Engineer: The surface this nanobody covers on its target, a DUF3219 family protein from Bacillales, spans a helical face, neighboring strands and a loop.

The target sequence is: MLQTDTHPTEVLLDHITIQAFNFTARTLKDEANGSERHLIGFDFVVAGPEQYHDITVHLYKQVFEVSVPSRQLSFTGTIHNYSTSIPKMTTGNDTVDFRLELIEKKA

The starting nanobody, numbered sequentially rather than by an antibody scheme, is: QVQLQESGGGLVQPGGSLRLSCAASGSTSSIYIMGWYRQAPGKQREQVATIDRDGYTDYADSVKGRFTISRDNAKNTVYLQMNSLKPEDTAVYYCNAERERGGRVLAGSWGQGTQVTVSS

Predicted starting complex, target first:
């Protein structure tokens, strides 16, 4: 399974463009009514405190218009899972690794 | 499992001061970052100030020099001293706490918010 040599996947969260790695996408089916929801997961890297705070503040708005043009995916989503490496931004070259999973909002 | 309780909001005239407090309870030993965010009507929530476990602070440009965040680790409480308040500071102020687990920082907990109104 090739996991390390793929091109970044562009993921749009509203107006923010993310160059994502380790991108995955699947569809979850609701057993009660058969409706389907997208679930995507990906990693990305943020450099410097300004970008870190901009991304973090944006993620806390809770609801996003999500687009992944290369996969022809578009949906309104919420955070399914979110984690980062330890955000110690003591120099301008420090980075923070994000893992983000977004799930389509129930209708 | 972290619960946050804000206090200290109110009505104040321009140029005045307020001190907000946020007390954390529950699984507090894992808290890594605490901070204050605010949301004015019709606007997106924005970061005001954060402080991490090591005491590193970060401030929004609009509040630098006027607001000070501090932390009492023994009480798991953060404070926001707000001086030289302006009408533009009017907002609901939310406390946020992010926990660390297994070398990762997880999505945080929010308080219910406390209203700050700056008006003559």
């Amino acid at each position: 399974m090739l996991q390390t040599d793929t091109h970044p996947t562009e993921v749009l969260l509203d107006h923010i463009t993310i160059q994502a790695f380790n991108f995955t996408a699947r569809t979850l089916k609701d057993e009660a009514n058969g409706s389907e929801r997208h679930l995507i997961g990906f990693d990305f890297v943020v450099a410097g405190p300004e970008q870190y705070h901009d991304i973090t503040v944006h993620l806390y708005k809770q609801v996003f218009e999500v687009s992944v043009p290369s996969r022809q995916l578009s949906f309104t989503g919420t955070i399914h899972n979110y984690s980062t490496s330890i955000p110690k931004m003591t120099t301008g070259n420090d980075t923070v690794d994000f893992r983000l999973e977004l799930i389509e909002k129930k209708a | 499992q972290v619960q946050l309780q804000e206090s200290g909001g109110g009505l104040v005239q321009p140029g005045g001061s307020l001190r907000l407090s946020c007390a954390a309870s529950g699984s507090t030993s894992s808290i890594y970052i605490m901070g204050w965010y605010r949301q004015a009507p019709g606007k997106q929530r924005e970061q005001v100030a954060t402080i991490d476990r090591d005491g590193y602070t970060d401030y929004a440009d609009s509040v630098k020099g006027r607001f000070t965040i501090s932390r009492d680790n023994a009480k798991n409480t953060v404070y926001l001293q707000m001086n030289s308040l302006k009408p533009e500071d009017t907002a609901v102020y939310y406390c946020n706490a992010e926990r660390e687990r297994g070398g990762r920082v997880l999505a945080g907990s929010w308080g219910q918010g406390t209203q700050v109104t700056v008006s003559s």

How do they meet?

Analyst: All structures and outcomes here come from computer models, not measurements. The nanobody's CDR3 lies along target residues Tyr82 to Pro87, and its CDR1 rests on the loop at Ile86 and Pro87. Binder Asp58, Tyr37 and Trp110 meet the target helix at His53, Val57 and Tyr60, respectively. Each mutant is built on and compared with the template, the best design so far.

Engineer: What does V105Q do in CDR3?

Analyst: It is predicted to be harmful. Binder Val105 forms a backbone-to-backbone hydrogen bond with target Thr84 and lies against Ile86 and Pro87. The mutant has no reliable placement, but a polar amide probably suits that nonpolar patch poorly.

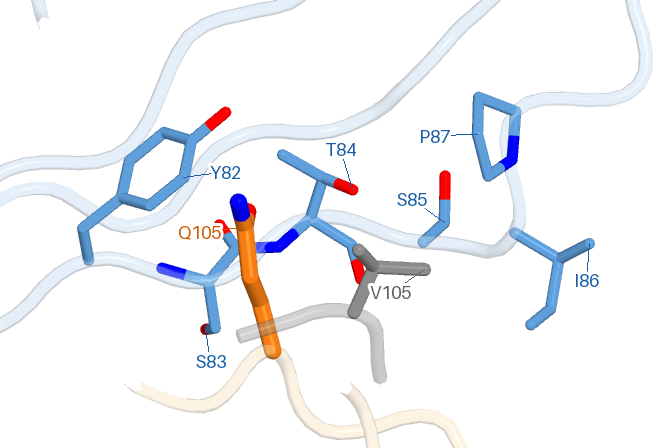
V105Q is overlaid on the template's pose near target Thr84, Ile86 and Pro87, with the old side chain gray, the new one orange and target residues blue. These views use one predicted model apiece and draw its polar contacts as dashes; the text goes by what most predictions agree on, which may be fewer bonds.

Engineer: And E100L, in the same loop?

Analyst: That is computed to be unfavorable. Binder Glu100 leans on target Ile86, while the leucine mutant's position is uncertain. Leucine would seem a natural partner for isoleucine, so the contacts don't explain this result.

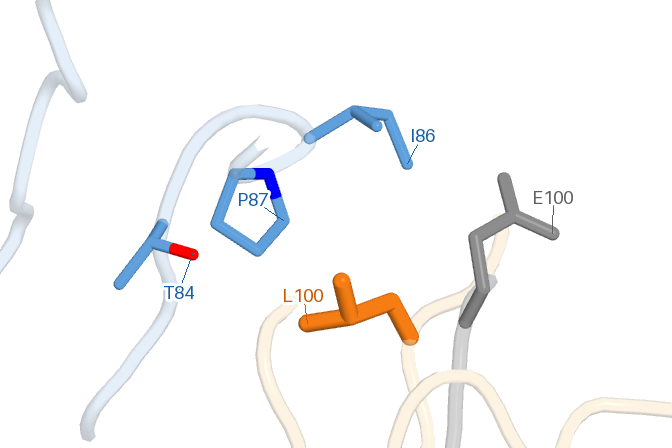
E100L is shown on the template's pose beside target Thr84, Ile86 and Pro87.

Engineer: How about D58N/E98R, in CDR2 and CDR3?

Analyst: The pair is predicted to be harmful. In the template, binder Asp58 touches and hydrogen-bonds to target His53, and binder Glu98 hydrogen-bonds to target Tyr60. The new contacts are unresolved. Neutralizing one carboxylate and reversing the other's charge may upset these bonds to the helix, but neither substitution can be singled out.

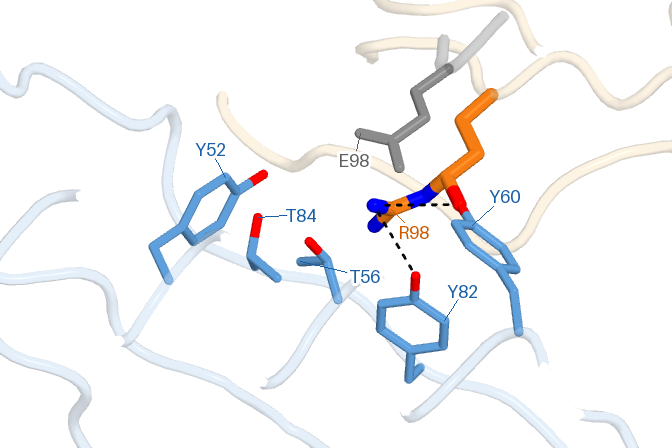
E98R appears with target Tyr52, Thr56, Tyr60 and Tyr82.

Engineer: What happens with R104F in CDR3?

Analyst: The computed effect is unfavorable. Binder Arg104 stretches along target Ser83 to Ser85, hydrogen-bonding to the Ser83 side chain and the backbone of Ser83 and Thr84. The mutant cannot be placed with confidence, plausibly because a phenyl ring cannot donate those bonds.

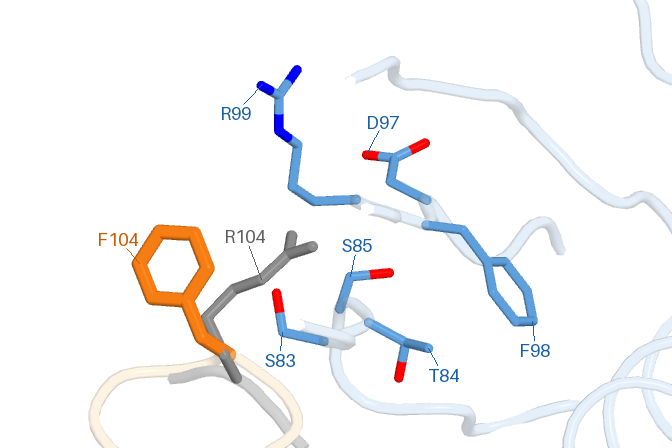
R104F is overlaid on the template's pose by target Ser83, Thr84 and Ser85.

Engineer: And E98M by itself?

Analyst: It is predicted to be harmful. Methionine is a poor stand-in for the carboxylate that bonds to target Tyr60. The mutant's arrangement is unclear, but I infer that this position prefers a good hydrogen-bond acceptor.

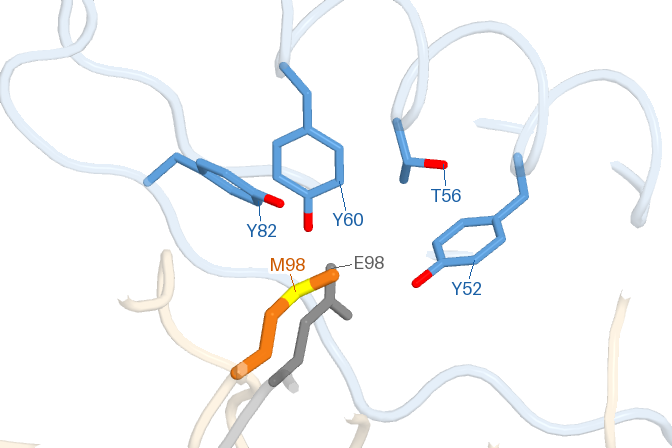
E98M is shown among target Tyr52, Thr56, Tyr60 and Tyr82.

Engineer: What about I33P/N96T?

Analyst: Together they are computed to be unfavorable. Binder Ile33 in CDR1 sits against target Pro87, while binder Asn96 in CDR3 only grazes target Tyr60. No dependable pose emerges afterward. Proline might distort CDR1, though either substitution could be responsible.

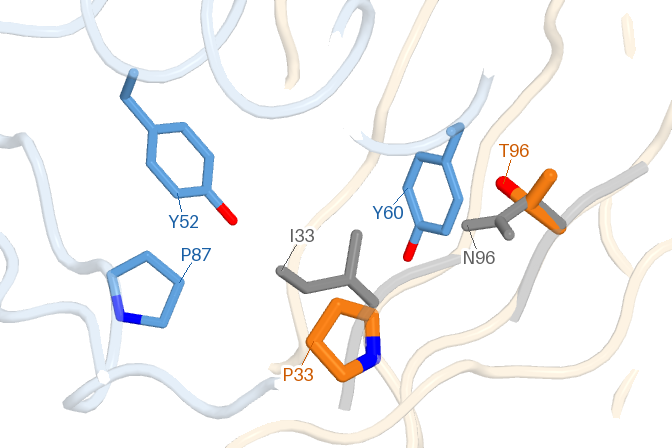
I33P/N96T is laid onto the template's pose with target Tyr52, Tyr60 and Pro87.

Engineer: How does Y56H/V105L fare?

Analyst: This pair is predicted to be helpful and becomes the template. In CDR2, binder His56 brushes target Met89 as the tyrosine did. Binder Leu105 keeps the backbone bond to target Thr84 and the contact with Ile86 and Pro87. Elsewhere, binder Glu100 eases away from target Ile86, and binder Arg104 loses its bond to the target's Thr84 backbone. The longer leucine may fill the nonpolar patch better, but the credit cannot be divided between the substitutions.

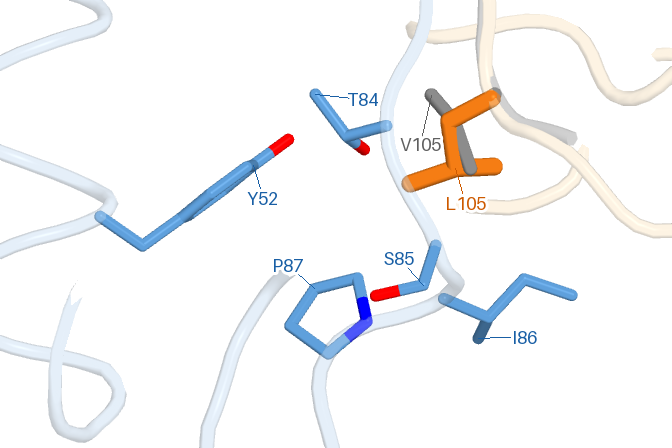
V105L appears beside target Thr84, Ile86 and Pro87.

Engineer: On that template, what does L105W do?

Analyst: It is computed to be strongly unfavorable. Leucine's fit against target Ile86 and Pro87 gives way to an uncertain pose. Tryptophan is also hydrophobic, so its bulk is the likelier problem.

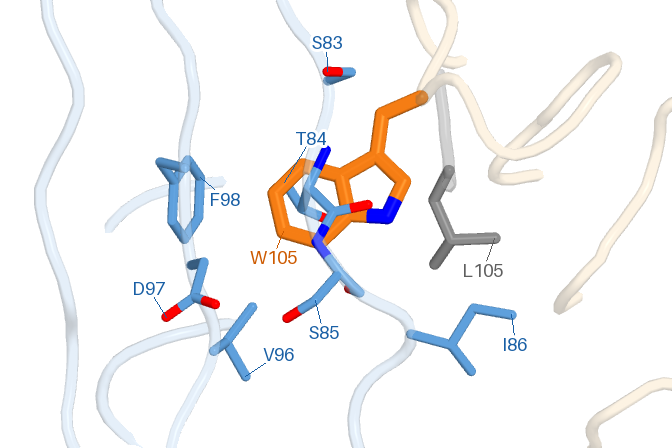
L105W is shown on the template's pose near target Thr84, Ile86 and Phe98.

Engineer: And L105N?

Analyst: That is predicted to be very harmful, and the mutant has no trustworthy placement. Asparagine is close to leucine in size but polar, which suggests, as glutamine did, that target Ile86 and Pro87 favor a hydrocarbon neighbor.

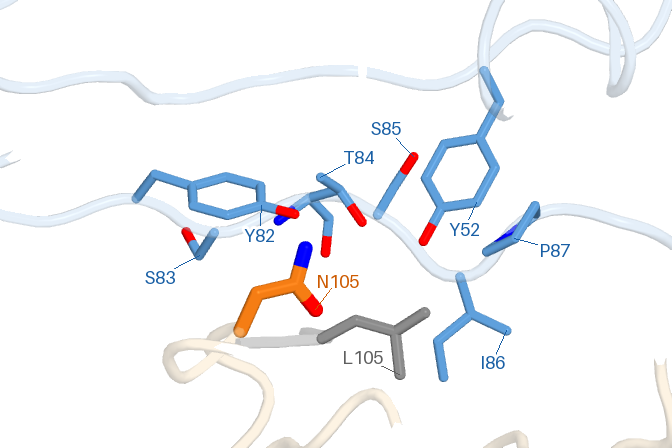
L105N is overlaid on the template's pose by target Thr84, Ile86 and Pro87.

Engineer: What does R104T do next door?

Analyst: The computed effect is highly unfavorable. In this template, binder Arg104 lies over target Ser83 and Thr84, bonding to the Ser83 side chain and the backbone of Ser83 and Asp97. Threonine's contacts are unresolved, but it is probably too short to bridge those strands.

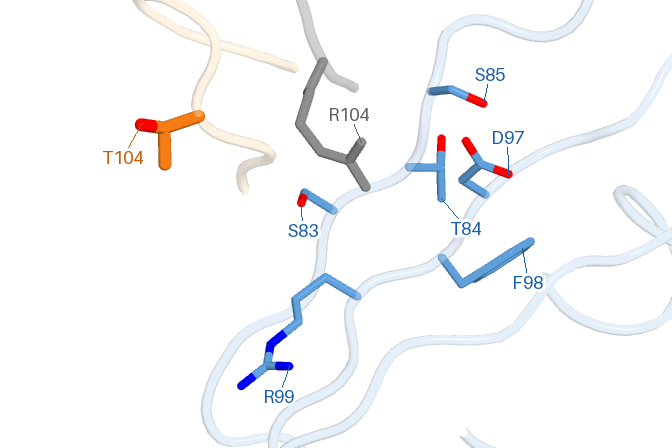
R104T is laid onto the template's pose near target Ser83, Thr84 and Asp97.

Engineer: Suppose the substitutions are Y32G/R104N.

Analyst: They are predicted to be very harmful. Glycine removes the CDR1 ring that rests on target Ile86, and asparagine lacks arginine's reach toward target Ser83 and Asp97. Either loss could matter, and the mutant's pose is too doubtful to interpret.

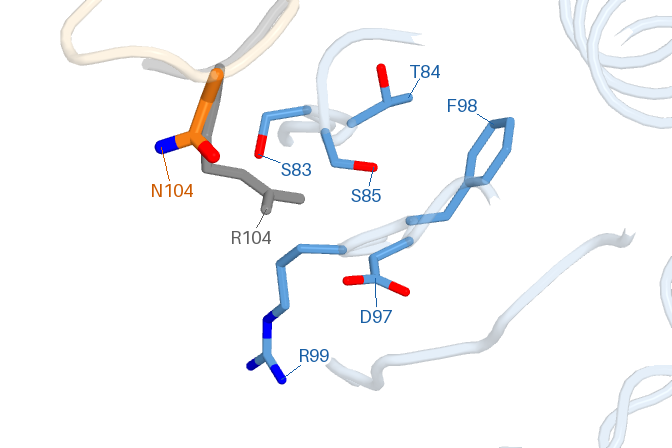
R104N is shown on the template's pose with target Ser83, Thr84 and Asp97.

Engineer: What about D52G in CDR2?

Analyst: It is computed to be unfavorable. Binder Asp52 only skims target Met89, and glycine makes no consistent target contact. So small a loss hardly explains the outcome, though glycine may also loosen the loop.

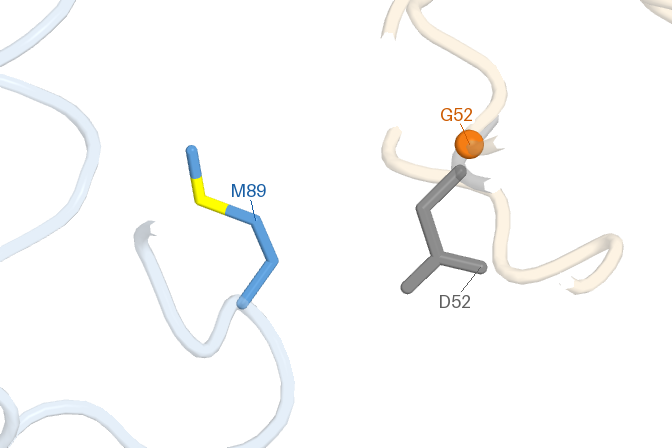
D52G appears next to target Met89.

Engineer: And E100I?

Analyst: That one is predicted to be very harmful. Binder Glu100 now has just a glancing contact with target Ile86, and the mutant cannot be positioned reliably. As with leucine, the contacts offer no explanation. Glutamate might help maintain the shape of CDR3.

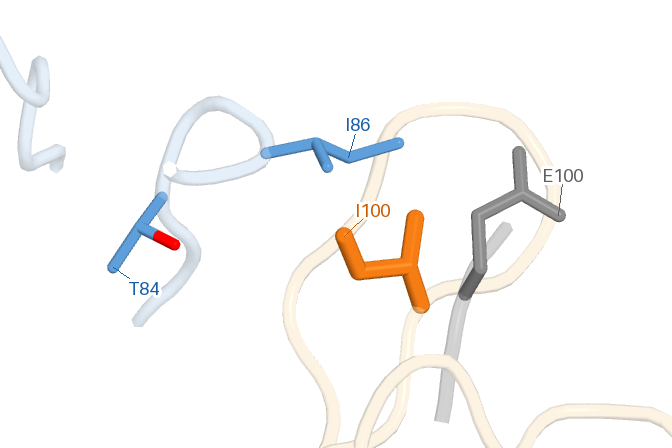
E100I is overlaid on the template's pose beside target Thr84 and Ile86.

Engineer: How does T57A/R104F compare?

Analyst: It is computed to be strongly unfavorable. Binder Thr57 in CDR2 scarcely reaches target Met89, whereas binder Arg104 bonds to target Ser83 and Asp97. Neither replacement has dependable contacts. R104F alone hurt the starting design and is the likelier cause, but T57A may contribute.

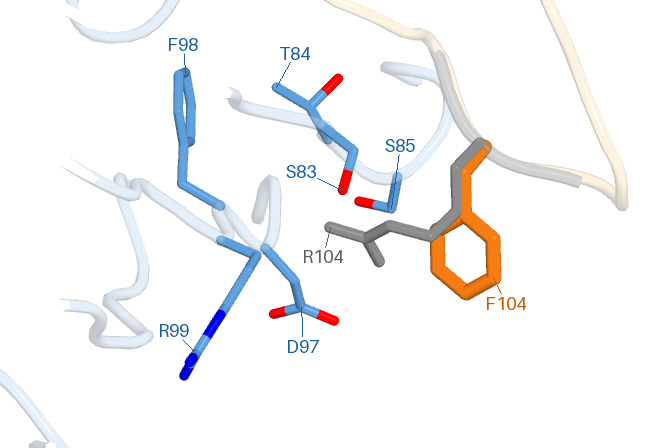
R104F is shown with target Ser83, Thr84 and Asp97.

Engineer: What about R104K?

Analyst: The prediction is that it is very harmful, with no clear pose for the mutant. Lysine keeps the positive charge, so charge alone seems insufficient. Arginine's flat guanidinium group can donate hydrogen bonds in several directions, which may be what target Ser83 and Asp97 require.

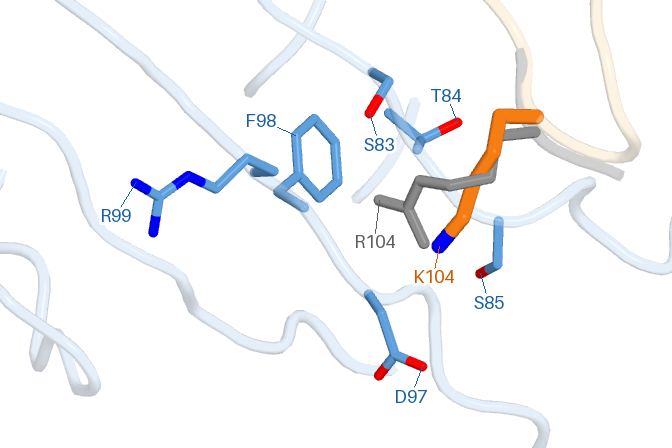
R104K appears near target Ser83, Asp97 and Arg99.

Engineer: And R104T/G108S?

Analyst: The combination is computed to be highly unfavorable. Binder Gly108 lightly touches target Tyr82 in the template, and the mutant's contacts are uncertain. R104T alone is already very harmful, so losing arginine's bonds to the strands could suffice, leaving serine's effect unknown.

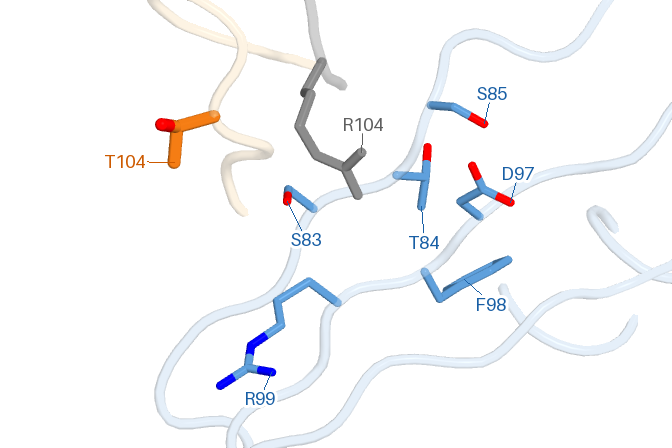
R104T is laid onto the template's pose by target Ser83, Thr84 and Asp97.

Engineer: What does L105A do?

Analyst: It is predicted to be very harmful. Alanine could in principle keep the backbone bond to target Thr84, yet the mutant finds no convincing pose. A methyl group probably covers too little of target Ile86 and Pro87.

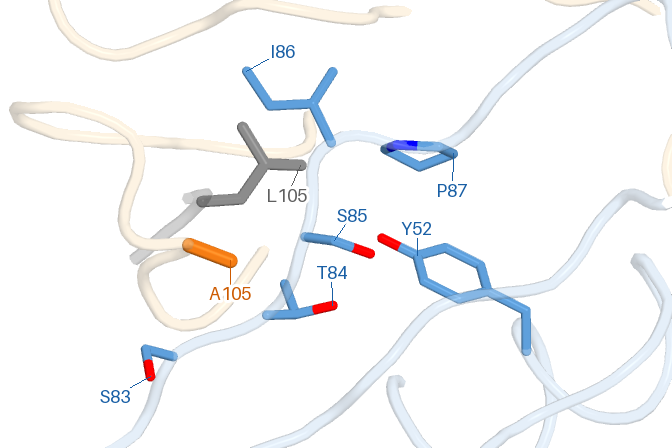
L105A is shown beside target Thr84, Ile86 and Pro87.

Engineer: And A107M, further along CDR3?

Analyst: It is computed to be strongly favorable and is carried into the template. Binder Ala107 rests only on target Tyr82, while methionine keeps that contact and extends to target Gln62 and Ile79. Its long, flexible side chain likely covers surface that alanine leaves open.

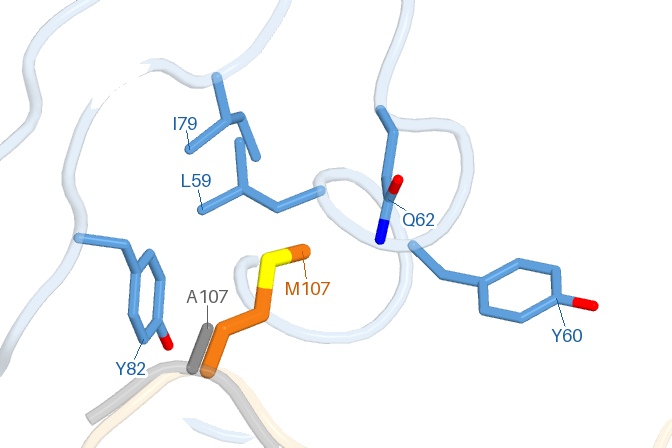
A107M appears among target Gln62, Ile79 and Tyr82.

Engineer: Which design is best overall?

Analyst: The one carrying Y56H/V105L/A107M. It is predicted to be far better than the start, with moderate confidence in its modelled interface.

Its sequence is: QVQLQESGGGLVQPGGSLRLSCAASGSTSSIYIMGWYRQAPGKQREQVATIDRDGHTDYADSVKGRFTISRDNAKNTVYLQMNSLKPEDTAVYYCNAERERGGRLLMGSWGQGTQVTVSS

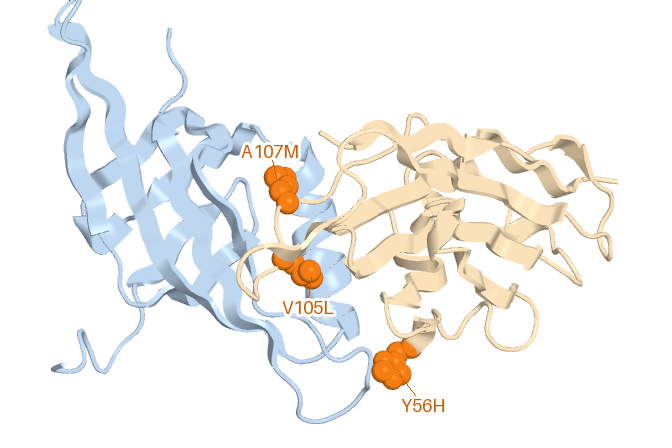
The whole final complex shows the target in pale blue and the binder in pale orange, with side chains that differ from the start as orange spheres.

Engineer: So what does this target want from a binder?

Analyst: The predictions favor a CDR3 that follows the target strand with well-matched side chains. Binder position 104 favors arginine, bonding to target Ser83 and Asp97. Position 105 favors a medium aliphatic residue such as leucine, covering target Ile86 and Pro87 while its backbone pairs with Thr84. Position 107 favors methionine's reach toward target Gln62, Ile79 and Tyr82.

Around that core, the final model has binder Tyr32 and Ile33 on the target loop, and binder Asp52 and His56 against target Met89. On the helix, binder Tyr37 and Asp58 hydrogen-bond to target His53, binder Glu98 now bonds to target Tyr52, and binder Arg45 and Trp110 lie against target Tyr60. Many of these supporting positions are not tested individually.

For the binder, the predictions argue against replacing Arg104, even with lysine, and against polar, tiny or bulky residues at 105. They also disfavor glycine at 52 and hydrophobic replacements for Glu98 or Glu100.